The target was a bacterial DUF4142 domain-containing protein.

Target sequence: MSRRTLSRVLQAAALVLAVTTGVARAQGPHGPHGQGMPPGGGRGMGPGMTHDAGHQADMEVFHQLLDNGNKVTRTVTPRPDGVESVTESDDPVIAKAIQTHLDAMSARVKEQRPIHQRDPLFREVFANADRIVLRHEMTPKGVRAVETSTDPYVVKLIQAHAEVVTAFIANGRAEAMKDHPVPSR

Starting binder sequence: MKTLIKGTGIVELIVDLSKFEGVNIDQEKEENGYIFVADVLYEVVVDDEYVLQIFEVDEDTYVVFVWTIIDLVGARQFDTYEDAEEFIEDFIQ

The predicted pose of the binder on its target:
């Protein structure tokens, strides 16, 4: 009996429309130049940076997939209510990475830890996650996924997101560093 | 290193900046979390691995965000644009 994966975000409208203009700032331990640390000190990771072993592991798998997109086969089939996708590899290391990545992303959605929030398309997809039904199953070489919604706007989001994932596979890290547009309502 | 500079205007993010030591910005809490709204003045891609952004929060408050592809991993506050830019230059080295 296959288990349905239910990704539930608490009932929350995407309320990113609120504009706050009244930002008050407390003075920190700033020197005469208003910096929190001296120039050139603490190159790389230092104060104001986070370390998370789970985050680093997810990043490594994602980099592996982006760097090896030439070993990935992806088919996206549009549906009236969403998409069906099959993402696989004949390379068993990459096939396992595909499966690990989907498990990690599914866990993040369930835990309300979305990825790639710098990209406006990914922000909008997450903001509507409560209207997306994701079903997936592991295949011997990867993953088959079906994403659906009853909301026609969210169907557009699902389809736009699916095409961007295909572009990530085709173009690697350079594509992932770009912003992607949100479909019109 | 590849550098891509964008001045793209005001953005709205749901992010709790209290996790980042050295950031002292009061944020309004909305239904979905803490709201950050600021003008993106500068953006650069570093080594196809990081994106760094400078935000203007108000006339004397600038915040730099450090992103990996997956998550926001750093935030720092500066009193001037020039100090924020210097941080980015040091990060790139």
């Amino acid at each position: 009996m296959s288990r349905r994966t239910l990704s539930r975000v608490l009932q929350a409208a995407a309320l990113v429309l609120a504009v706050t203009t009244g930002v008050a700032r407390a003075q920190g331990p700033h020197g005469p130049h208003g910096q929190g640390m001296p120039p050139g000190g603490g190159r790389g990771m230092g104060p104001g940076m986070t370390h998370d072993a789970g985050h680093q592991a997810d990043m490594e798998v994602f980099h592996q997939l982006l760097d090896n997109g030439n070993k990935v086969t992806r088919t996206v089939t549009p549906r009236p209510d969403g998409v069906e996708s099959v993402t696989e590899s004949d390379d068993p290391v990459i096939a396992k990475a595909i499966q690990t990545h989907l498990d990690a992303m599914s866990a993040r959605v369930k835990e309300q830890r979305p990825i790639h929030q710098r990209d406006p398309l990914f922000r909008e997809v997450f903001a509507n996650a409560d209207r997306i039904v994701l079903r997936h199953e592991m295949t011997p070489k990867g993953v088959r996924a079906v994403e659906t919604s009853t909301d026609p706007y969210v169907v557009k989001l699902i389809q736009a997101h699916a095409e961007v994932v295909t572009a990530f596979i085709a173009n690697g890290r350079a594509e992932a560093m770009k912003d992607h547009p949100v479909p019109s309502r | 290193m590849k550098t891509l500079i964008k001045g793209t205007g005001i953005v709205e993010l749901i992010v709790d900046l209290s996790k980042f030591e050295g950031v002292n910005i009061d944020q309004e809490k909305e239904e979905n979390g803490y709201i950050f709204v600021a003008d993106v003045l500068y953006e650069v891609v570093v080594d196809d691995e990081y994106v760094l952004q400078i935000f203007e929060v108000d006339e004397d408050t600038y915040v730099v965000f450090v992103w990996t592809i997956i998550d926001l991993v750093g935030a720092r506050q500066f009193d001037t644009y020039e100090d924020a830019e210097e941080f980015i230059e040091d990060f790139i080295q």

Every structure and outcome here was predicted, and none came from a binding measurement.

## Variant 1: strands 4 and 6 and a loop

The binder edits p.Gln53Ser + p.Gly74Glu + p.Phe78His + p.Asp79Glu underperformed the starting design in silico by a wide margin. Gln53 had grazed target Arg118, and Gly74 had grazed target Gly48 and Met49, but none of the new residues held a contact. The binder shifted, losing its packing against target Met49 and Thr50 and the backbone hydrogen bond from its Ala75 to target Gly48. Disturbing that target loop probably mattered, although no single edit could be blamed.

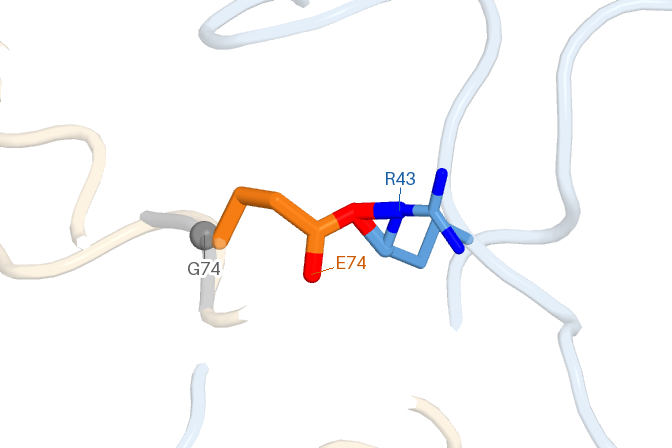
The p.Gly74Glu edit near target Arg43, with the old binder laid onto the new pose, the old side chain gray, the new one orange and target residues blue. Only one of the repeated predictions is pictured each time, with dashes for its possible hydrogen bonds; a bond that most other predictions lack is treated as absent in the text.

## Variant 2: strand 6

With p.Val73Met + p.Gly74Leu + p.Arg76Ile + p.Phe78His, the design was about as likely to bind as the start, by the model. Met73 kept the backbone hydrogen bond to target Thr50 and added packing against target Met49, while Leu74 lay against target Gly48 and Met49. Ile76 gave up the arginine's hydrogen bond to the backbone of target Pro47, and contacts elsewhere came and went as the pose shifted. Gains and losses may have cancelled, and the edits were not kept.

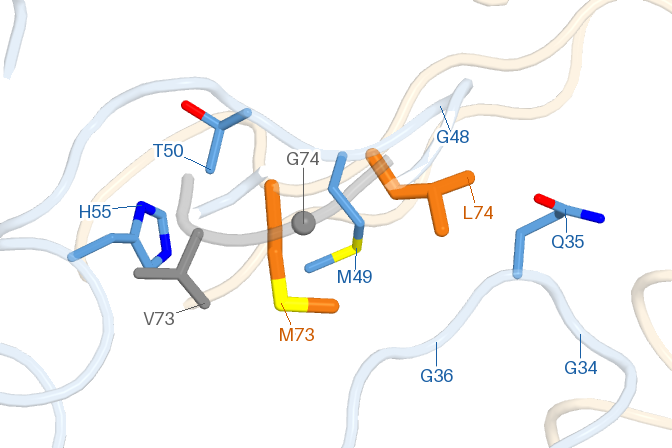
The p.Val73Met + p.Gly74Leu edits with target Gly48, Met49, Thr50 and His55.

## Variant 3: position 58

The edit p.Asp58Ser made no appreciable difference in silico. Neither side chain at this strand 4 position held a target contact, which fitted the neutral result despite a shift in pose. The start remained the running best.

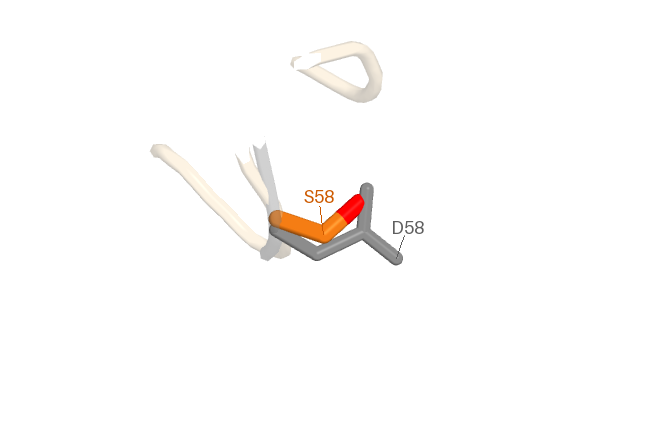
The p.Asp58Ser edit, with the old binder laid onto the new pose and no target residue near enough to draw.

## Variant 4: three strands and a loop

By the model, p.Asn32Trp + p.Val37Gln + p.Trp67Lys + p.Ala75Leu was far less likely to bind than the start. The variant could not be placed reliably on the target. Binder Trp67 had rested against target Gln117 and Arg118, so lysine removed a broad aromatic surface and risked repulsion from the arginine. That was a plausible cause, but the other three edits could have contributed.

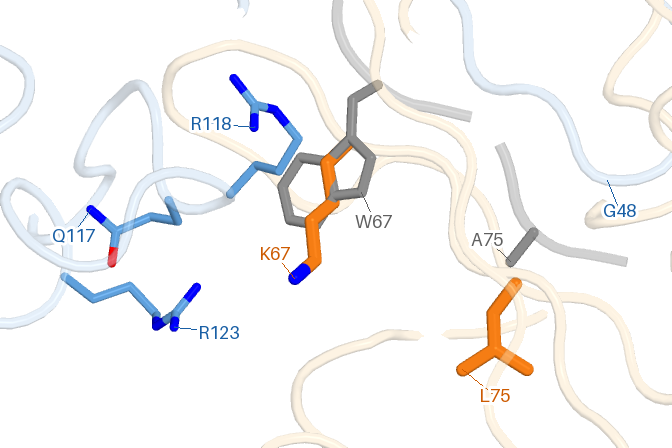
The p.Trp67Lys + p.Ala75Leu edits laid onto the earlier pose, with target Gly48, Gln117, Arg118 and Arg123.

## Variant 5: two strands and two loops

The combination p.Ile14Val + p.Asn32Leu + p.Val51Ala + p.Ile70Val outperformed the start in silico and became the running best. In the binder's loop, Val70 no longer packed against target Asp58 but kept target Met59, Phe62 and Ile115, along with the backbone hydrogen bond to His116. On strand 4, Ala51 only brushed target Arg118 and Met177, where valine had packed. Leu32 made glancing contacts and Val14 none that lasted.

In the shifted pose, binder Glu43 gained a salt bridge to target Arg118, and binder Asp48 reached target Ala174. The smaller side chains may have allowed a better fit, but their separate effects were unknown.

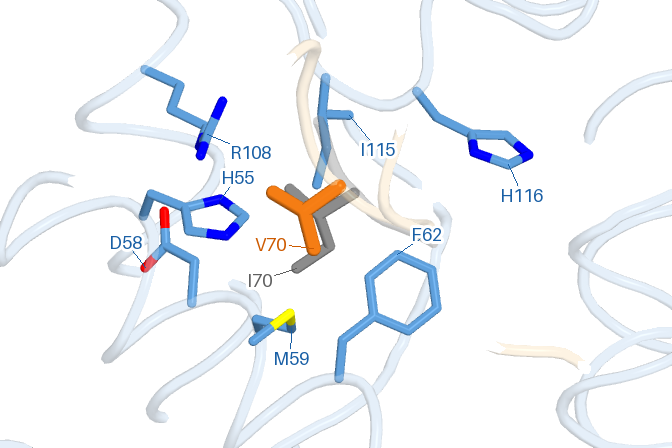
The p.Ile70Val edit among target Asp58, Met59, Phe62, Ile115 and His116.

## Variant 6: strand 3, a loop and the helix

Against the new running best, p.Glu43Tyr + p.Asp48Glu + p.Phe87Tyr + p.Asp90Glu underperformed in silico. Tyr43 traded the salt bridge for hydrogen bonds to target Arg118 and the backbone of target Met177. Glu48 kept target Arg173 but lost Ala174, and the helix edits had little contact. Binder Ile69 also left target Arg173, and binder Ala75 lost its backbone bond to target Gly48. The new hydrogen bonds apparently did not make up for these losses.

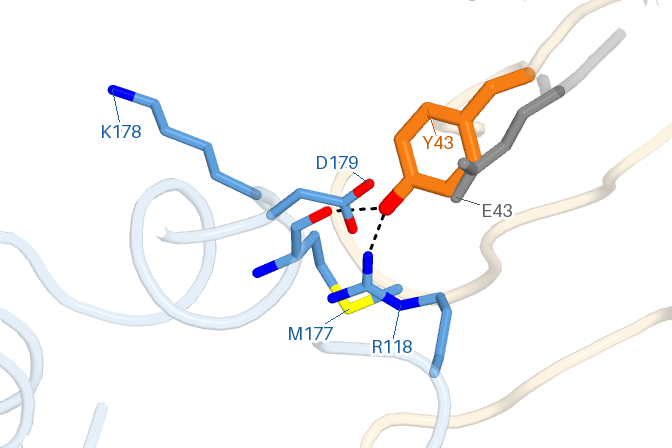
The p.Glu43Tyr edit beside target Arg118, Met177, Lys178 and Asp179.

## Variant 7: position 48

The single edit p.Asp48Phe left the design less likely to bind, by the model, and was dropped. Phenylalanine in this loop touched target Arg173 and Ala174, as aspartate had, but binder Ile69 again lost target Arg173. The same loss had accompanied glutamate here, suggesting that a short side chain mattered and that negative charge alone was not enough.

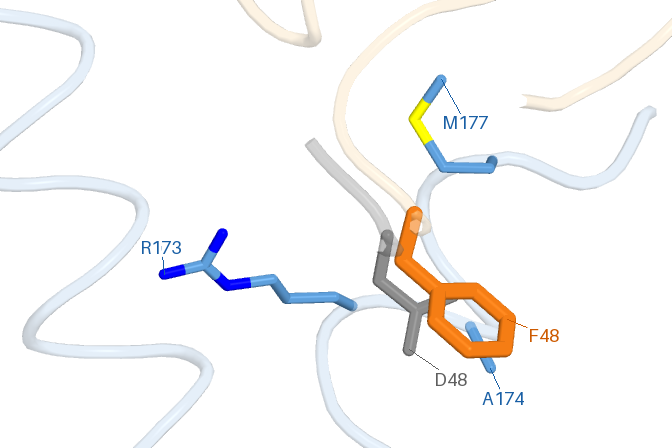
The p.Asp48Phe edit with target Arg173, Ala174 and Met177.

## Variant 8: position 69

In silico, p.Ile69Glu underperformed the running best severely, and no dependable pose emerged. Ile69 had reached from its loop into a largely hydrophobic pocket formed by target Phe62, Leu66, Arg173, Ala176 and Met177, with a backbone hydrogen bond to target His116. Burying a carboxylate there would probably cost both packing and hydration. As the only edit, it showed directly how sensitive this position was.

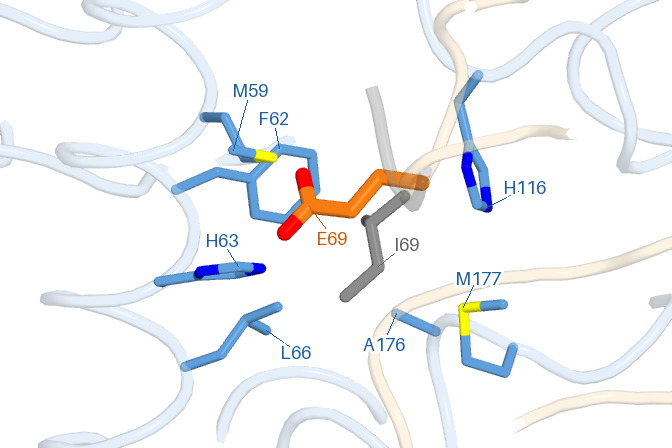
The p.Ile69Glu edit laid onto the earlier pose, among target Phe62, Leu66, His116, Ala176 and Met177.

## Variant 9: position 40

The edit p.Val40Leu made the design more likely to bind, by the model, and was carried forward. Neither residue at this strand 3 position held a target contact. The pose shifted, however, and binder Leu32, inherited from variant 5, now packed against target Phe126 and Ala127, while binder Arg76 loosened from target Pro47. The benefit was presumably indirect, perhaps arising from altered packing within the binder.

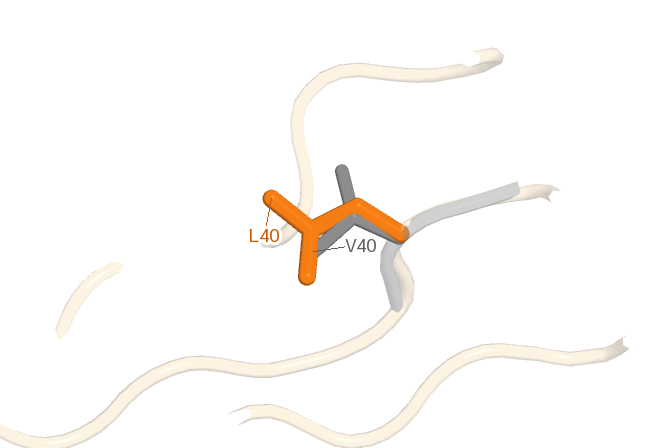
The p.Val40Leu edit, with the old binder laid onto the new pose and no target residue within drawing range.

## Variant 10: position 12

The design carrying p.Glu12Asp performed on a par with the running best in silico and was not adopted. Both acids on strand 2 only skimmed target Arg123, so shortening the side chain probably had little to disturb.

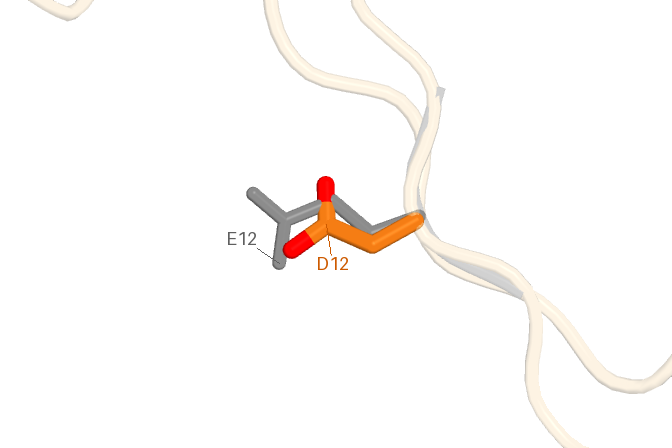
The p.Glu12Asp edit, with the old binder laid onto the new pose and no target residue close enough to show.

## Variant 11: around the strand 5–6 loop

Together, p.Asp47Glu + p.Val66Gln + p.Val70Tyr + p.Ala75Thr made binding much less likely, by the model. Tyr70 kept the backbone bond to target His116 and added a hydrogen bond to target Arg108. However, Glu47 lost the aspartate's salt bridge to target Arg43, Gln66 met target Met45 instead of Met49, and Thr75 lost the backbone bond to target Gly48. These losses along one target stretch may have outweighed the new bond, or the bulky tyrosine may itself have displaced the binder.

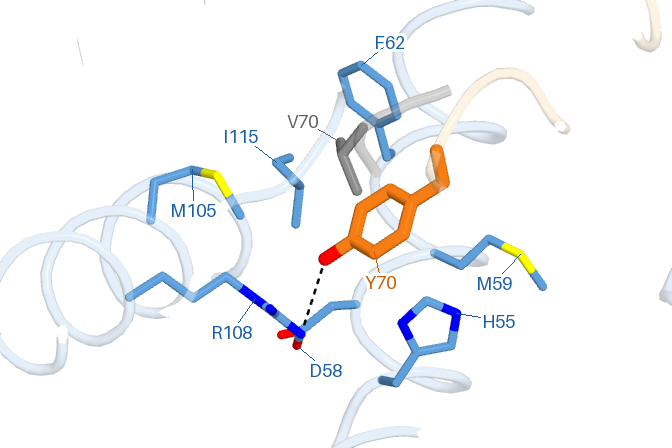
The p.Val70Tyr edit among target Asp58, Met59, Phe62, Arg108 and Ile115.

## Variant 12: strands 2 and 6 and two loops

The set p.Glu12Leu + p.Ser18Phe + p.Asp71Ser + p.Arg76Glu underperformed heavily in silico, and the binder took a different pose. Asp71 had formed a salt bridge with target Arg108 and a hydrogen bond with target His55, whereas Ser71 bonded to target Asp52. Position 76 made only faint contact before and after its charge reversal, and Leu12 and Phe18 held none. Losing the aspartate's polar anchor was a likely contributor, though it was never tested alone.

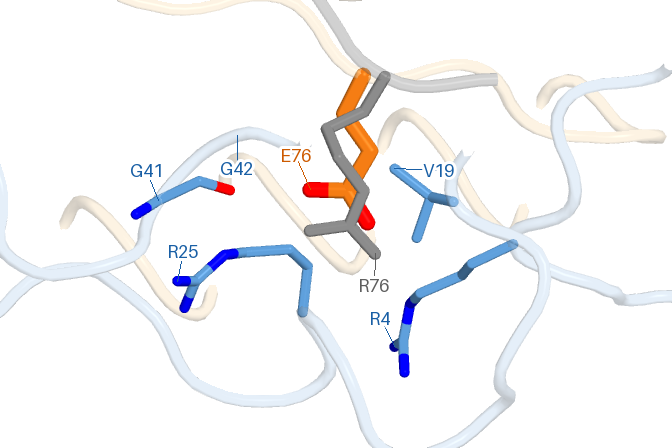
The p.Arg76Glu edit, with the old binder laid onto the new pose, near target Arg4, Val19, Arg25, Gly41 and Gly42.

## Variant 13: four larger side chains

With p.Val11Tyr + p.Val23Leu + p.Ile69Phe + p.Ala75Tyr, the design was far less likely to bind than the running best, by the model, which found no trustworthy placement. Phe69 was hydrophobic, but its rigid ring may not have fitted the pocket that held isoleucine. Tyr75 could also have crowded the backbone pairing with target Gly48. The effects could not be separated.

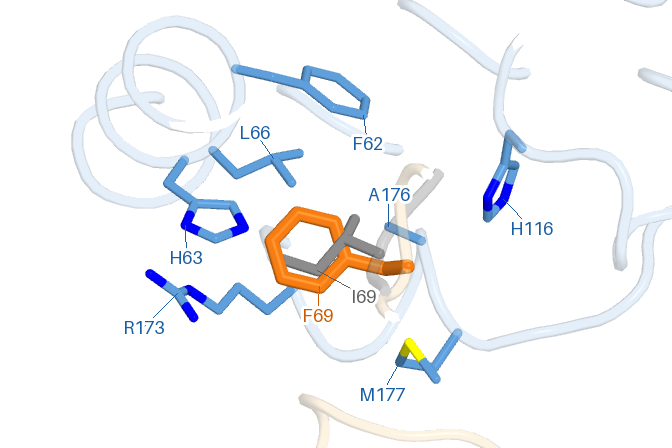
The p.Ile69Phe edit with target Phe62, Leu66, Arg173, Ala176 and Met177.

## Variant 14: position 53

On its own, p.Gln53Asn underperformed the running best in silico. The shorter amide on strand 4 lost a light touch on target Arg118, and binder Leu32 slipped off target Ala127. Glutamine's reach may have helped set the pose, consistent with the serine in variant 1, but so faint a contact explained the result only partly.

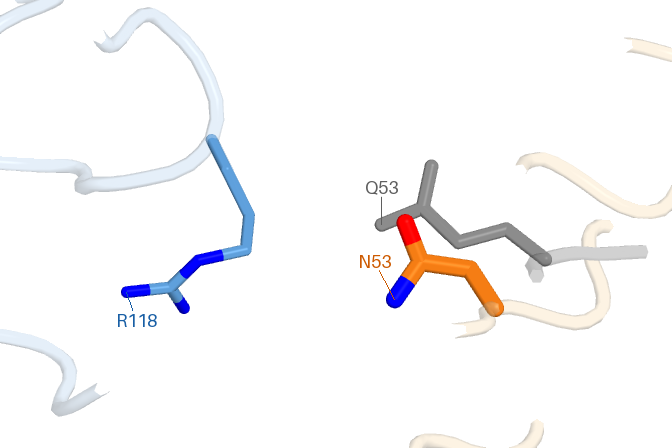
The p.Gln53Asn edit beside target Arg118.

## Variant 15: two strands, a loop and the helix

The edits p.Leu13Val + p.Ala51Ser + p.Asp79Ser + p.Asp83Pro underperformed the running best greatly in silico. Val13 still packed against target Arg123, Ser51 lay against target Arg118, and positions 79 and 83 held no target contact, so the contacts did not account for the drop. Proline at 83 might have distorted the binder's helix.

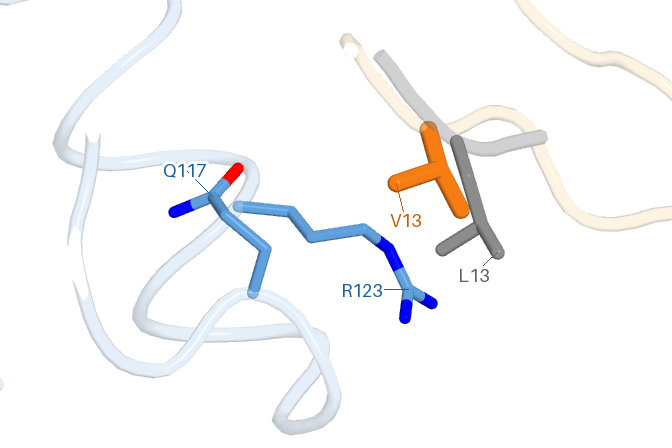
The p.Leu13Val edit with target Gln117 and Arg123.

## The resulting design and the target's preferences

The best design overall was variant 9, which carried p.Ile14Val + p.Asn32Leu + p.Val40Leu + p.Val51Ala + p.Ile70Val. It far outperformed the start in silico, with a confidently predicted interface.

Final binder sequence: MKTLIKGTGIVELVVDLSKFEGVNIDQEKEELGYIFVADLLYEVVVDDEYALQIFEVDEDTYVVFVWTIVDLVGARQFDTYEDAEEFIEDFIQ

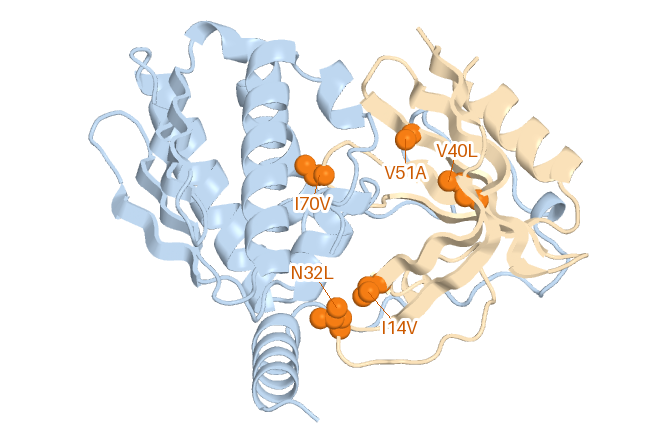
The whole final complex, with the target pale blue, the binder pale orange and side chains that differ from the start as orange spheres.

The predictions favored an interface centred on binder residues 69 to 71. Isoleucine at 69 suited the pocket around target Phe62, Leu66 and Met177. A compact hydrophobic residue at 70 fitted against target Met59 and Ile115 while its backbone paired with His116, and aspartate at 71 engaged target Arg108 and His55. Beside this loop, the backbones of binder Val73 and Ala75 paired with target Thr50 and Gly48.

Around that core, the favored design met the target's arginines with Glu43 and Trp67 at Arg118, Asp47 at Arg43 and Asp48 at Arg173. It also had a small residue at 51 and Leu32 against target Phe126 and Ala127. Single edits supported Leu40, Asp48, Gln53 and Ile69, while the other preferences rested on contacts and combined edits. The predictions argued against an acid at 69, bulk at 48 and a shorter side chain at 53. More tentatively, they disfavored aromatic rings at 69 or 70, larger residues at 75, lysine at 67, loss of the acid at 71 and proline in the binder's helix.